Substitutions in a nanobody against the toxin CcdB

The nanobody covered a face of the bacterial toxin CcdB where the C-terminal helix lies alongside several strands and their loops, forming a largely hydrophobic surface with scattered charges. Every structure and verdict on binding here came from computed predictions of the interface, and none was measured.

Target sequence: MSQFDVHRNNGAHRQTNPFVVVIQSRRFDGARSRVVIPMVDKRANPPIDPQLNPSFEIDGIPVVLHPLQTVSMRADQLGRKVCSLADDSDRIIAAIDLLISSAWG

Starting nanobody: ELQLVESGGGLVQAGGSLTVSCAASGRSFFIPHEGWSRQAPGKERELVAGINFVGRTKYADSVKGRFTISRDNAKNTLYLQMNSLKPEDTAMYYCAALALQLYPDGSEELGVYWGQGTQVTVSG

Predicted starting complex, target first:
Amino acid sequence: MSQFDVHRNNGAHRQTNPFVVVIQSRRFDGARSRVVIPMVDKRANPPIDPQLNPSFEIDGIPVVLHPLQTVSMRADQLGRKVCSLADDSDRIIAAIDLLISSAWG
Amino acid sequence: ELQLVESGGGLVQAGGSLTVSCAASGRSFFIPHEGWSRQAPGKERELVAGINFVGRTKYADSVKGRFTISRDNAKNTLYLQMNSLKPEDTAMYYCAALALQLYPDGSEELGVYWGQGTQVTVSG
Repeated sequence: MSQFDVHRNNGAHRQTNPFVVVIQSRRFDGARSRVVIPMVDKRANPPIDPQLNPSFEIDGIPVVLHPLQTVSMRADQLGRKVCSLADDSDRIIAAIDLLISSAWG
Repeated sequence: ELQLVESGGGLVQAGGSLTVSCAASGRSFFIPHEGWSRQAPGKERELVAGINFVGRTKYADSVKGRFTISRDNAKNTLYLQMNSLKPEDTAMYYCAALALQLYPDGSEELGVYWGQGTQVTVSG
């Protein structure tokens, strides 16, 4: 498993959040858990800010990133790898950085 | 729970250099972003420097070229190297982190944590 890999969500809320993207650094890969950001199906009508909730198409499904729901998941809750967002990771990093800007004032 | 402890502040002459440190301790946590803010008496706190989990840095315009943020992941310690110091840099320097904190009940929380600060005073 590598940073910015997208996996199916086999854990909680998988109906509305069909995918997760891994953001944990490689130094955490040996742990039993991964830090992930859920990707929410647009058909669930989530609130969308274009910069905080960037849009992607994953396995034919339009989704948005939800960085405020960042969470650890056990490895057995991760489904198969679907794709990598490493080439588009700047949008993910920018969304995480937006969380910081409002908190730091 | 995550604790942040600053050290290395002190009195330094204008034009001099100083390094301040922020040691992070606690249970398992992940820190996607961390940095330094400062507050001079009677002024609002301002962001000085930040570093994110992929190592990208940003700086306030007032310190660019003079200050360098770095992180030692093995020691869980954040550094701010301050060169060419000016009297205007006099302030209480605070480290801060956005962290995914694991609590004893198994819950996790993404929150912002602050240290208590270290004073930097630039004379002359």

Numbering is sequential along each chain and follows no antibody scheme. Initially, the binder's Phe30 and Phe53 met the target's strands, while its Asn52, Arg56 and Leu98 lined the helix. The starting design served as the current lead until a variant surpassed it.

1. Leu98 to Phe and Leu110 to Val, both in CDR3, yielded a looser predicted binder. Leu98 had rested against the target's Leu99 and Ile100, while Leu110 had grazed the target's Pro67, Thr70 and Leu99. The variant could not be placed reliably, so its contacts offered no explanation, and it was dropped.

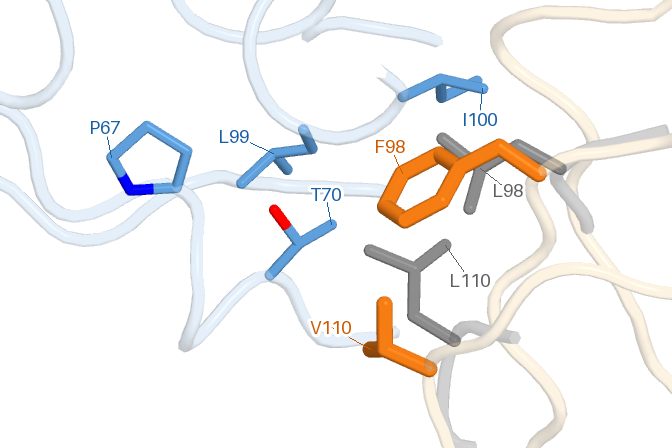
Leu98 to Phe and Leu110 to Val, with old side chains gray, new ones orange, and the target's Pro67, Thr70, Leu99 and Ile100 blue. Here and below, any dashes link polar atoms that lie close in one sampled model; a bond that most other predictions lack is treated as absent in the text.

2. Pro32 to Leu in CDR1 greatly helped predicted binding. Proline had only brushed the target's Ile96, whereas leucine settled against the target's Ile23. The binder's Phe30 traded that same Ile23 for the target's Arg26, and new hydrogen bonds joined the binder's Ile31 backbone to target Gln24 and its His33 to target Asp97. Removing proline's backbone constraint probably let the loop fit better. This became the current lead.

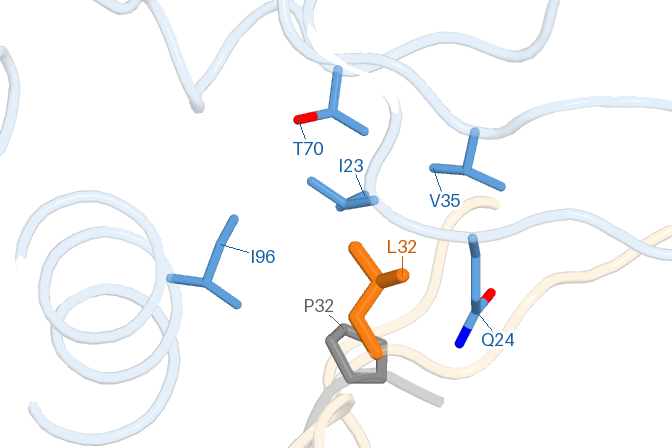
Pro32 to Leu among the target's Ile23, Gln24 and Ile96.

3. The Val54 to Ala and Leu100 to His substitutions sharply reduced predicted affinity. Val54 in CDR2 had contacted the target's Phe4 and Ile93, and Leu100 in CDR3 the target's Val71 and Ser72. No dependable complex emerged. Shrinking one hydrophobic side chain and making another polar may have weakened both patches, and neither change was kept.

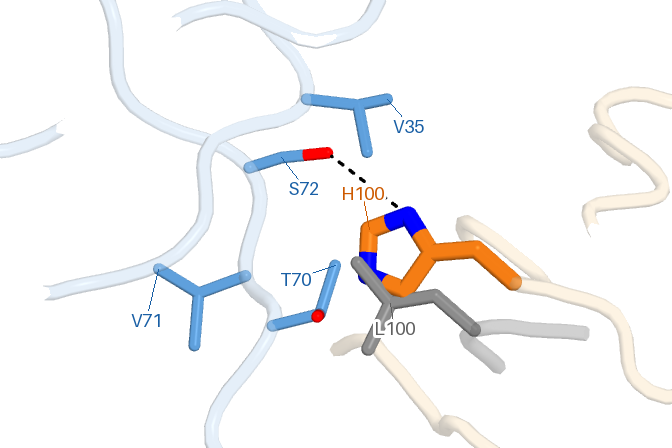
Leu100 to His beside the target's Val35, Thr70, Val71 and Ser72.

4. Ser28 to Ile in CDR1 yielded a binder predicted to be about equivalent to the current lead. Either side chain lay against the target's Phe28, while the binder's Val54 lost touch with target Phe4. The added hydrophobic bulk brought no evident net gain, and serine stayed.

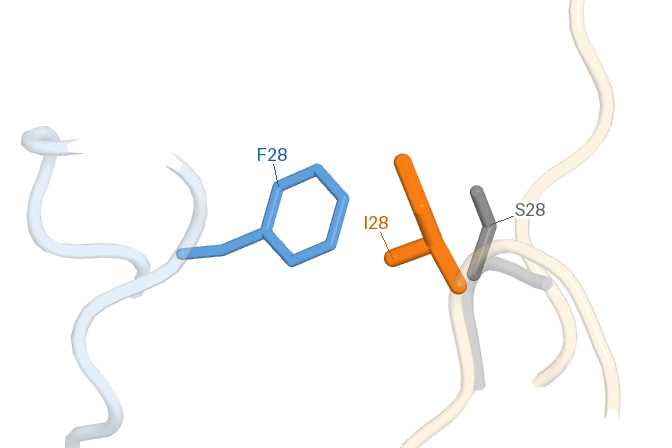
Ser28 to Ile next to the target's Phe28.

5. Ser28 to Thr with Arg56 to Gln was roughly neutral for modelled binding. Threonine preserved the contact with target Phe28. In CDR2, glutamine gave up arginine's salt bridge to target Asp90 and merely skimmed target Ile93, suggesting that the bridge was dispensable. The current lead stood.

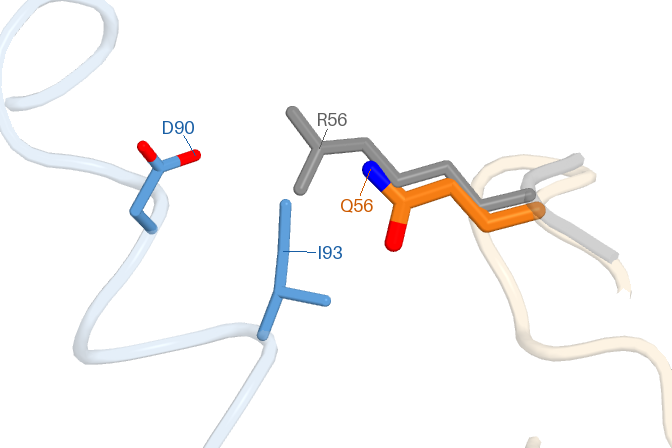
Arg56 to Gln near the target's Asp90 and Ile93.

6. The Phe30 to Glu and Leu98 to Ala substitutions greatly reduced computed affinity. In CDR1, glutamate formed a salt bridge with target Arg26 but lost the ring's contact with target Phe28. Alanine still reached the target's Ile100 but no longer its Leu99. The new charge pair apparently could not repay the lost hydrophobic burial, and the variant was discarded.

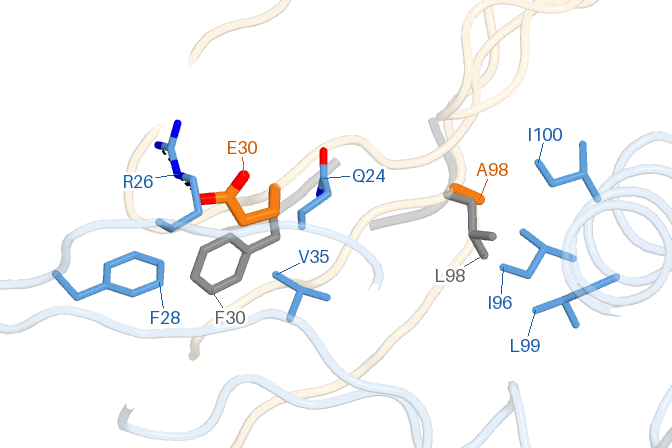
Phe30 to Glu and Leu98 to Ala with the target's Arg26, Phe28, Leu99 and Ile100.

7. Ser28 to Phe, Leu102 to Thr, Glu108 to Tyr and Leu110 to Tyr yielded a far looser predicted binder. Glu108 in CDR3 had hydrogen-bonded to the backbone and side chain of target Ser72, while Leu102 and Leu110 had made only glancing contacts. Three new rings may have crowded the interface, but there was no trustworthy placement to confirm it. Nothing was carried forward.

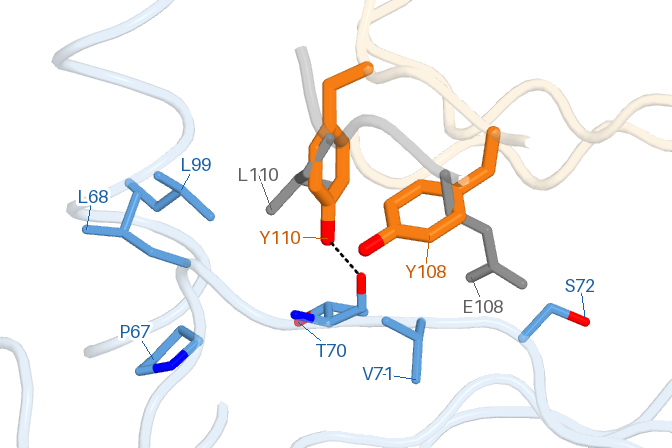
Leu110 to Tyr and Glu108 to Tyr near the target's Pro67, Leu68, Thr70 and Ser72.

8. Together, Ser28 to Tyr, Leu32 to Phe, Ala97 to Arg and Leu98 to Phe severely hindered predicted binding. Tyr28 added a contact with target Arg27, Phe32 added target Thr70 and Ile96, and Phe98 kept leucine's partners. However, Arg97 in CDR3 found no stable partner on CcdB, the binder's Ile31 lost its bond to target Gln24, and its Phe30 left target Arg26. Wider contact evidently did not mean a better fit, and the current lead remained.

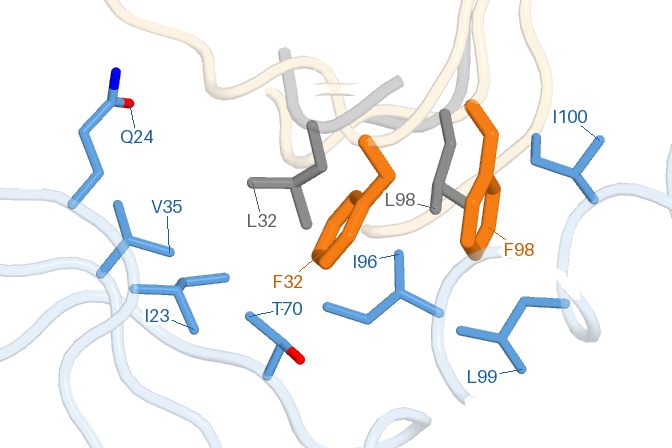
Leu32 to Phe and Leu98 to Phe among the target's Ile23, Thr70, Ile96, Leu99 and Ile100.

9. The His33 to Gly and Tyr103 to Phe substitutions enhanced predicted affinity. Glycine in CDR1 surrendered histidine's hydrogen bond to target Asp97 and most of its contact with target Ile100. Meanwhile the binder's Ser28 left target Phe28 to hydrogen-bond with Asp29, and its Phe30 shifted from target Arg26 to Gln24, which lost its bond to the binder's Ile31. Position 103 in CDR3 had no lasting target contact either way, so a resettled CDR1 is the likelier explanation, though this round could not prove it. Both entered the current lead.

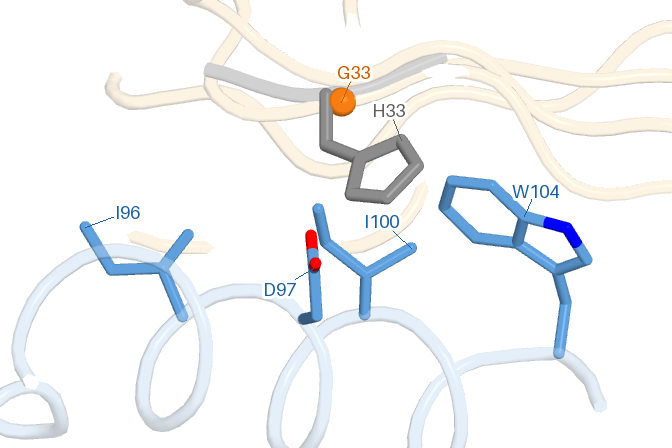
His33 to Gly beside the target's Asp97, Ile100 and Trp104.

10. Phe29 to Tyr, Asn52 to Ser, Leu102 to Asn and Leu110 to Asn yielded a much looser binder in the prediction. Asn52 in CDR2 had hydrogen-bonded to target Asp97, Leu102 had covered target Phe28 and Asp29, and Leu110 had met target Leu68. Shortening the first and making the leucines polar could have disrupted these contacts, but the variant's position was too uncertain to tell. It was set aside.

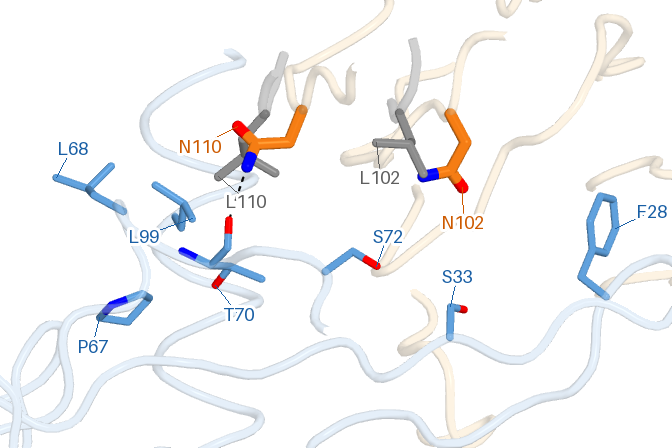
Leu110 to Asn and Leu102 to Asn with the target's Phe28, Leu68 and Ser72.

11. Glu34 to Asp with Leu110 to His strongly hindered modelled binding. Position 34 in CDR1 stayed at the fringe of target Trp104. Histidine abandoned target Leu68 for a hydrogen bond to the backbone of Thr70. The binder's Leu47 replaced its Trp114 against target Trp104, its Lys58 bonded to target Ser101, and its Leu100 left target Ser72. The new polar contacts seemingly did not offset the disturbed packing, and the current lead held.

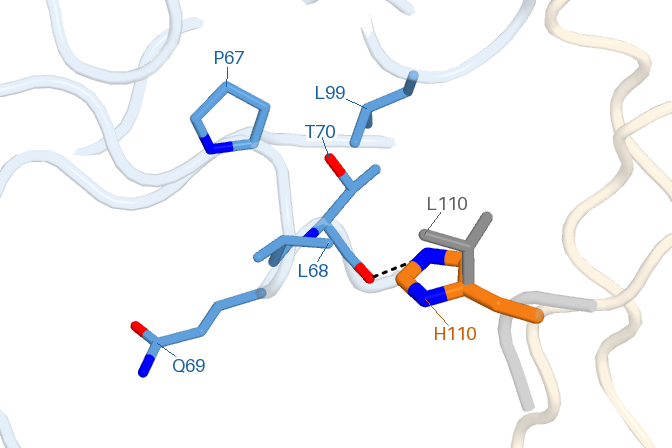
Leu110 to His near the target's Pro67, Leu68 and Thr70.

12. The Gly33 to His and Val54 to Ile substitutions reduced expected affinity. Isoleucine added a contact with target Phe4. Histidine recovered its bond to target Asp97, and CDR1 resumed its earlier contacts, giving up target Asp29. This mirrored round 9 and supported a preference for the glycine-containing loop, although isoleucine may have contributed. Gly33 and Val54 stayed.

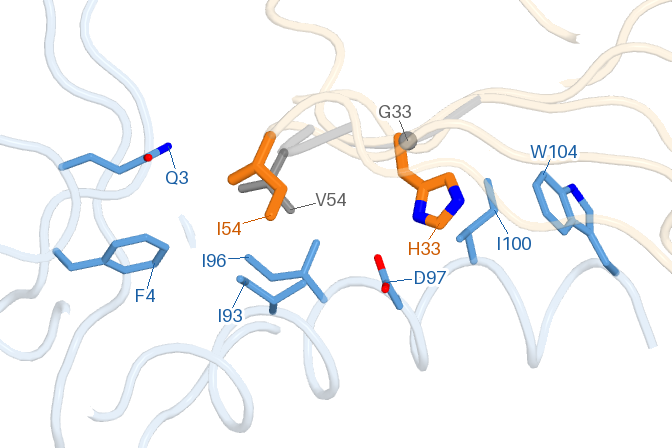
Val54 to Ile and Gly33 to His with the target's Phe4, Ile93, Asp97 and Ile100.

13. Ala97 to Leu and Glu108 to Met yielded a looser predicted binder. Leucine, like alanine, scarcely reached target Trp104. Methionine lay along the target's Val71 and Ser72 but lacked glutamate's hydrogen bonds to that serine, and CDR1 again let go of target Asp29. Losing these polar contacts plausibly explained the decline, and the pair was not retained.

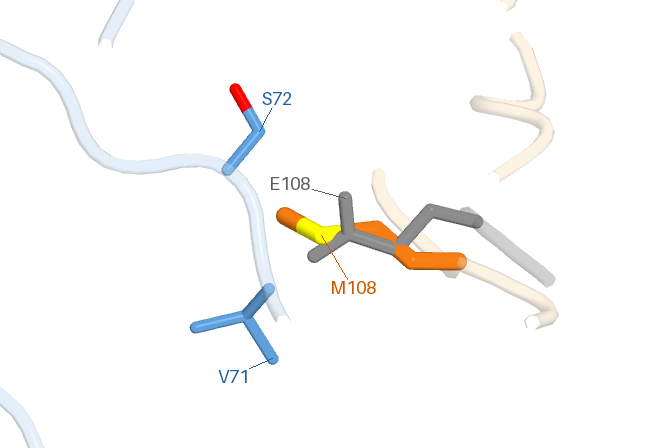
Glu108 to Met beside the target's Val71 and Ser72.

14. In combination, Ser28 to Arg, Leu102 to Glu, Glu108 to Ser and Glu109 to Arg helped predicted binding. Arg28 lay against target Phe28, and both it and the binder's Arg27 formed salt bridges with target Asp29. In CDR3, Glu102 stayed against target Phe28 and hydrogen-bonded to the target's Ser33 and Ser72, Ser108 preserved the bond to the Ser72 backbone, and Arg109 made no persistent target contact. Better charge and hydrogen-bond pairing probably outweighed the packing lost at the binder's Leu32 and Leu110, though no single substitution could be credited. All four joined the current lead.

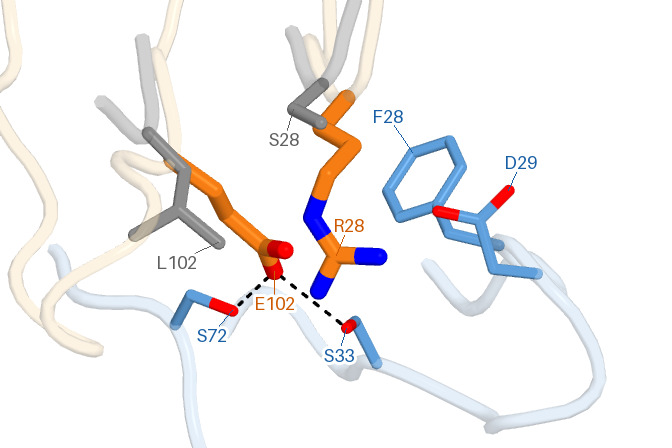
Leu102 to Glu and Ser28 to Arg among the target's Phe28, Asp29, Ser33 and Ser72.

15. The Arg28 to Tyr and Leu32 to Ile substitutions reduced computed affinity. Tyrosine had no firm hold on the target, and the salt bridges to target Asp29 disappeared. Isoleucine made much the same faint contacts as leucine, so the lost charge pairing seemed the likelier cause. The current lead was unchanged.

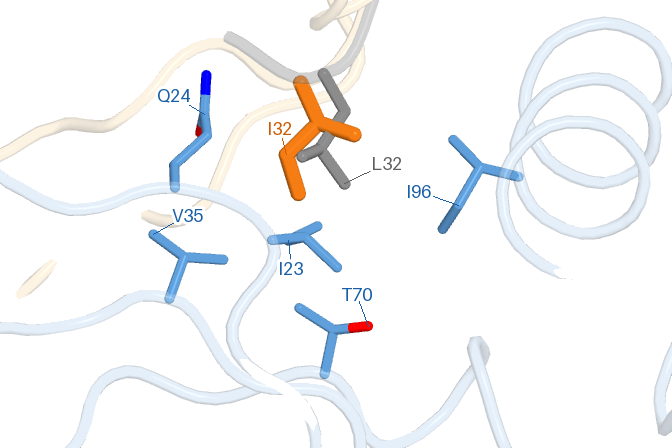
Leu32 to Ile near the target's Ile23, Gln24, Val35 and Ile96.

16. Arg28 to Ser, Arg56 to Ser, Thr57 to Ile and Ser108 to Thr yielded a binder expected to be looser. The salt bridges to the target's Asp29 and Asp90 vanished, and Thr108 touched target Ser72 without bonding to its backbone. Position 57 in CDR2 made no consistent target contact. Given round 5, the Asp29 and Ser72 losses probably mattered more than the Asp90 bridge. The variant was dropped.

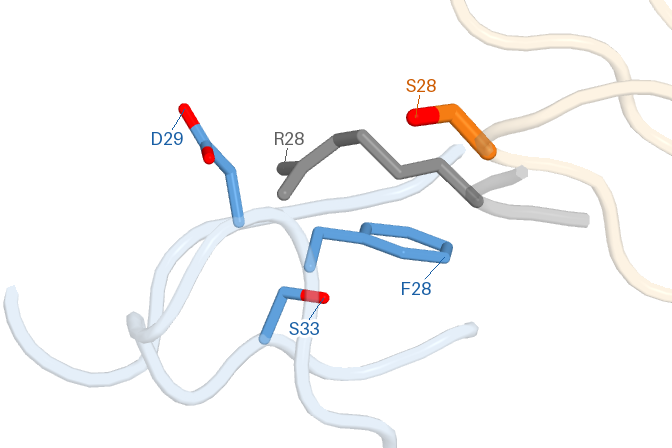
Arg28 to Ser beside the target's Phe28, Asp29 and Ser33.

17. Arg28 to Lys, Phe30 to Met, Glu34 to Met and Ser108 to Gly greatly hindered predicted binding. Lysine kept arginine's contacts, and position 34 remained marginal to the interface. Met30, however, lost the target's Gln24 and Ser33, and Gly108 lost the bond to target Ser72. Those losses may explain the result, although an effect of Met34 within the nanobody could not be excluded. None was kept.

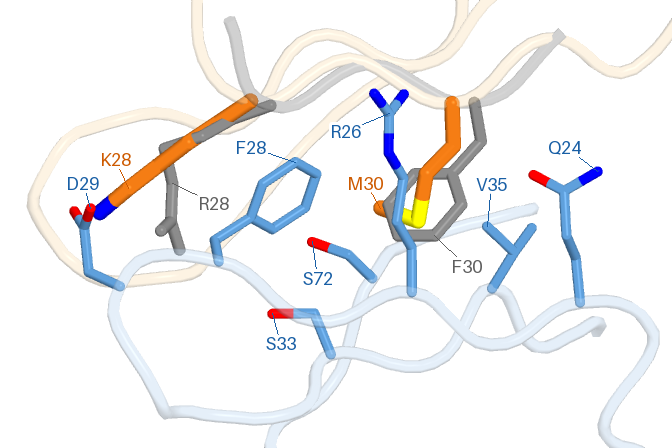
Phe30 to Met and Arg28 to Lys with the target's Gln24, Arg26, Phe28, Asp29 and Ser33.

The best design overall came from round 14. It carried Ser28 to Arg, Pro32 to Leu, His33 to Gly, Leu102 to Glu, Tyr103 to Phe, Glu108 to Ser and Glu109 to Arg, and was predicted to bind far better than the start, with a confidently modelled interface.

Final nanobody: ELQLVESGGGLVQAGGSLTVSCAASGRRFFILGEGWSRQAPGKERELVAGINFVGRTKYADSVKGRFTISRDNAKNTLYLQMNSLKPEDTAMYYCAALALQEFPDGSSRLGVYWGQGTQVTVSG

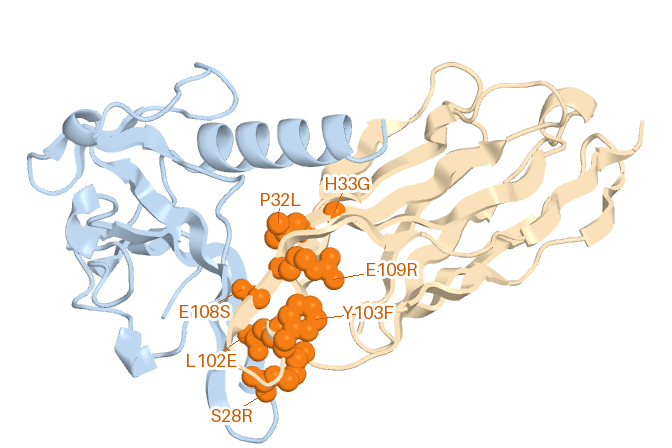
The final complex, with CcdB pale blue, the nanobody pale orange and side chains that differ from the start as orange spheres.

Against this face of CcdB, the predictions favored a hydrophobic center. The binder's Phe30 spread across target Gln24, Arg26, Phe28 and Val35, its Phe53 met target Phe4, Ile23 and Ile96, its Leu98 covered target Leu99, Ile100 and Trp104, and its Leu100 met target Val35 and Val71. In CDR1, leucine in place of proline at 32 was the only gain traced to a single substitution, and glycine at 33 appeared preferable to histidine.

Around that center, the predictions favored matched polar groups: a positive side chain at binder position 28 facing target Asp29, glutamate at 102 facing target Ser33 and Ser72, and a residue at 108 able to hydrogen-bond to the Ser72 backbone. The salt bridge to target Asp90 seemed optional. They disfavored variants that replaced the binder's Phe30, Leu98, Leu100 or Leu110, or put aromatic rings at its positions 28 and 32, although those substitutions always came with others and their separate costs remain unknown.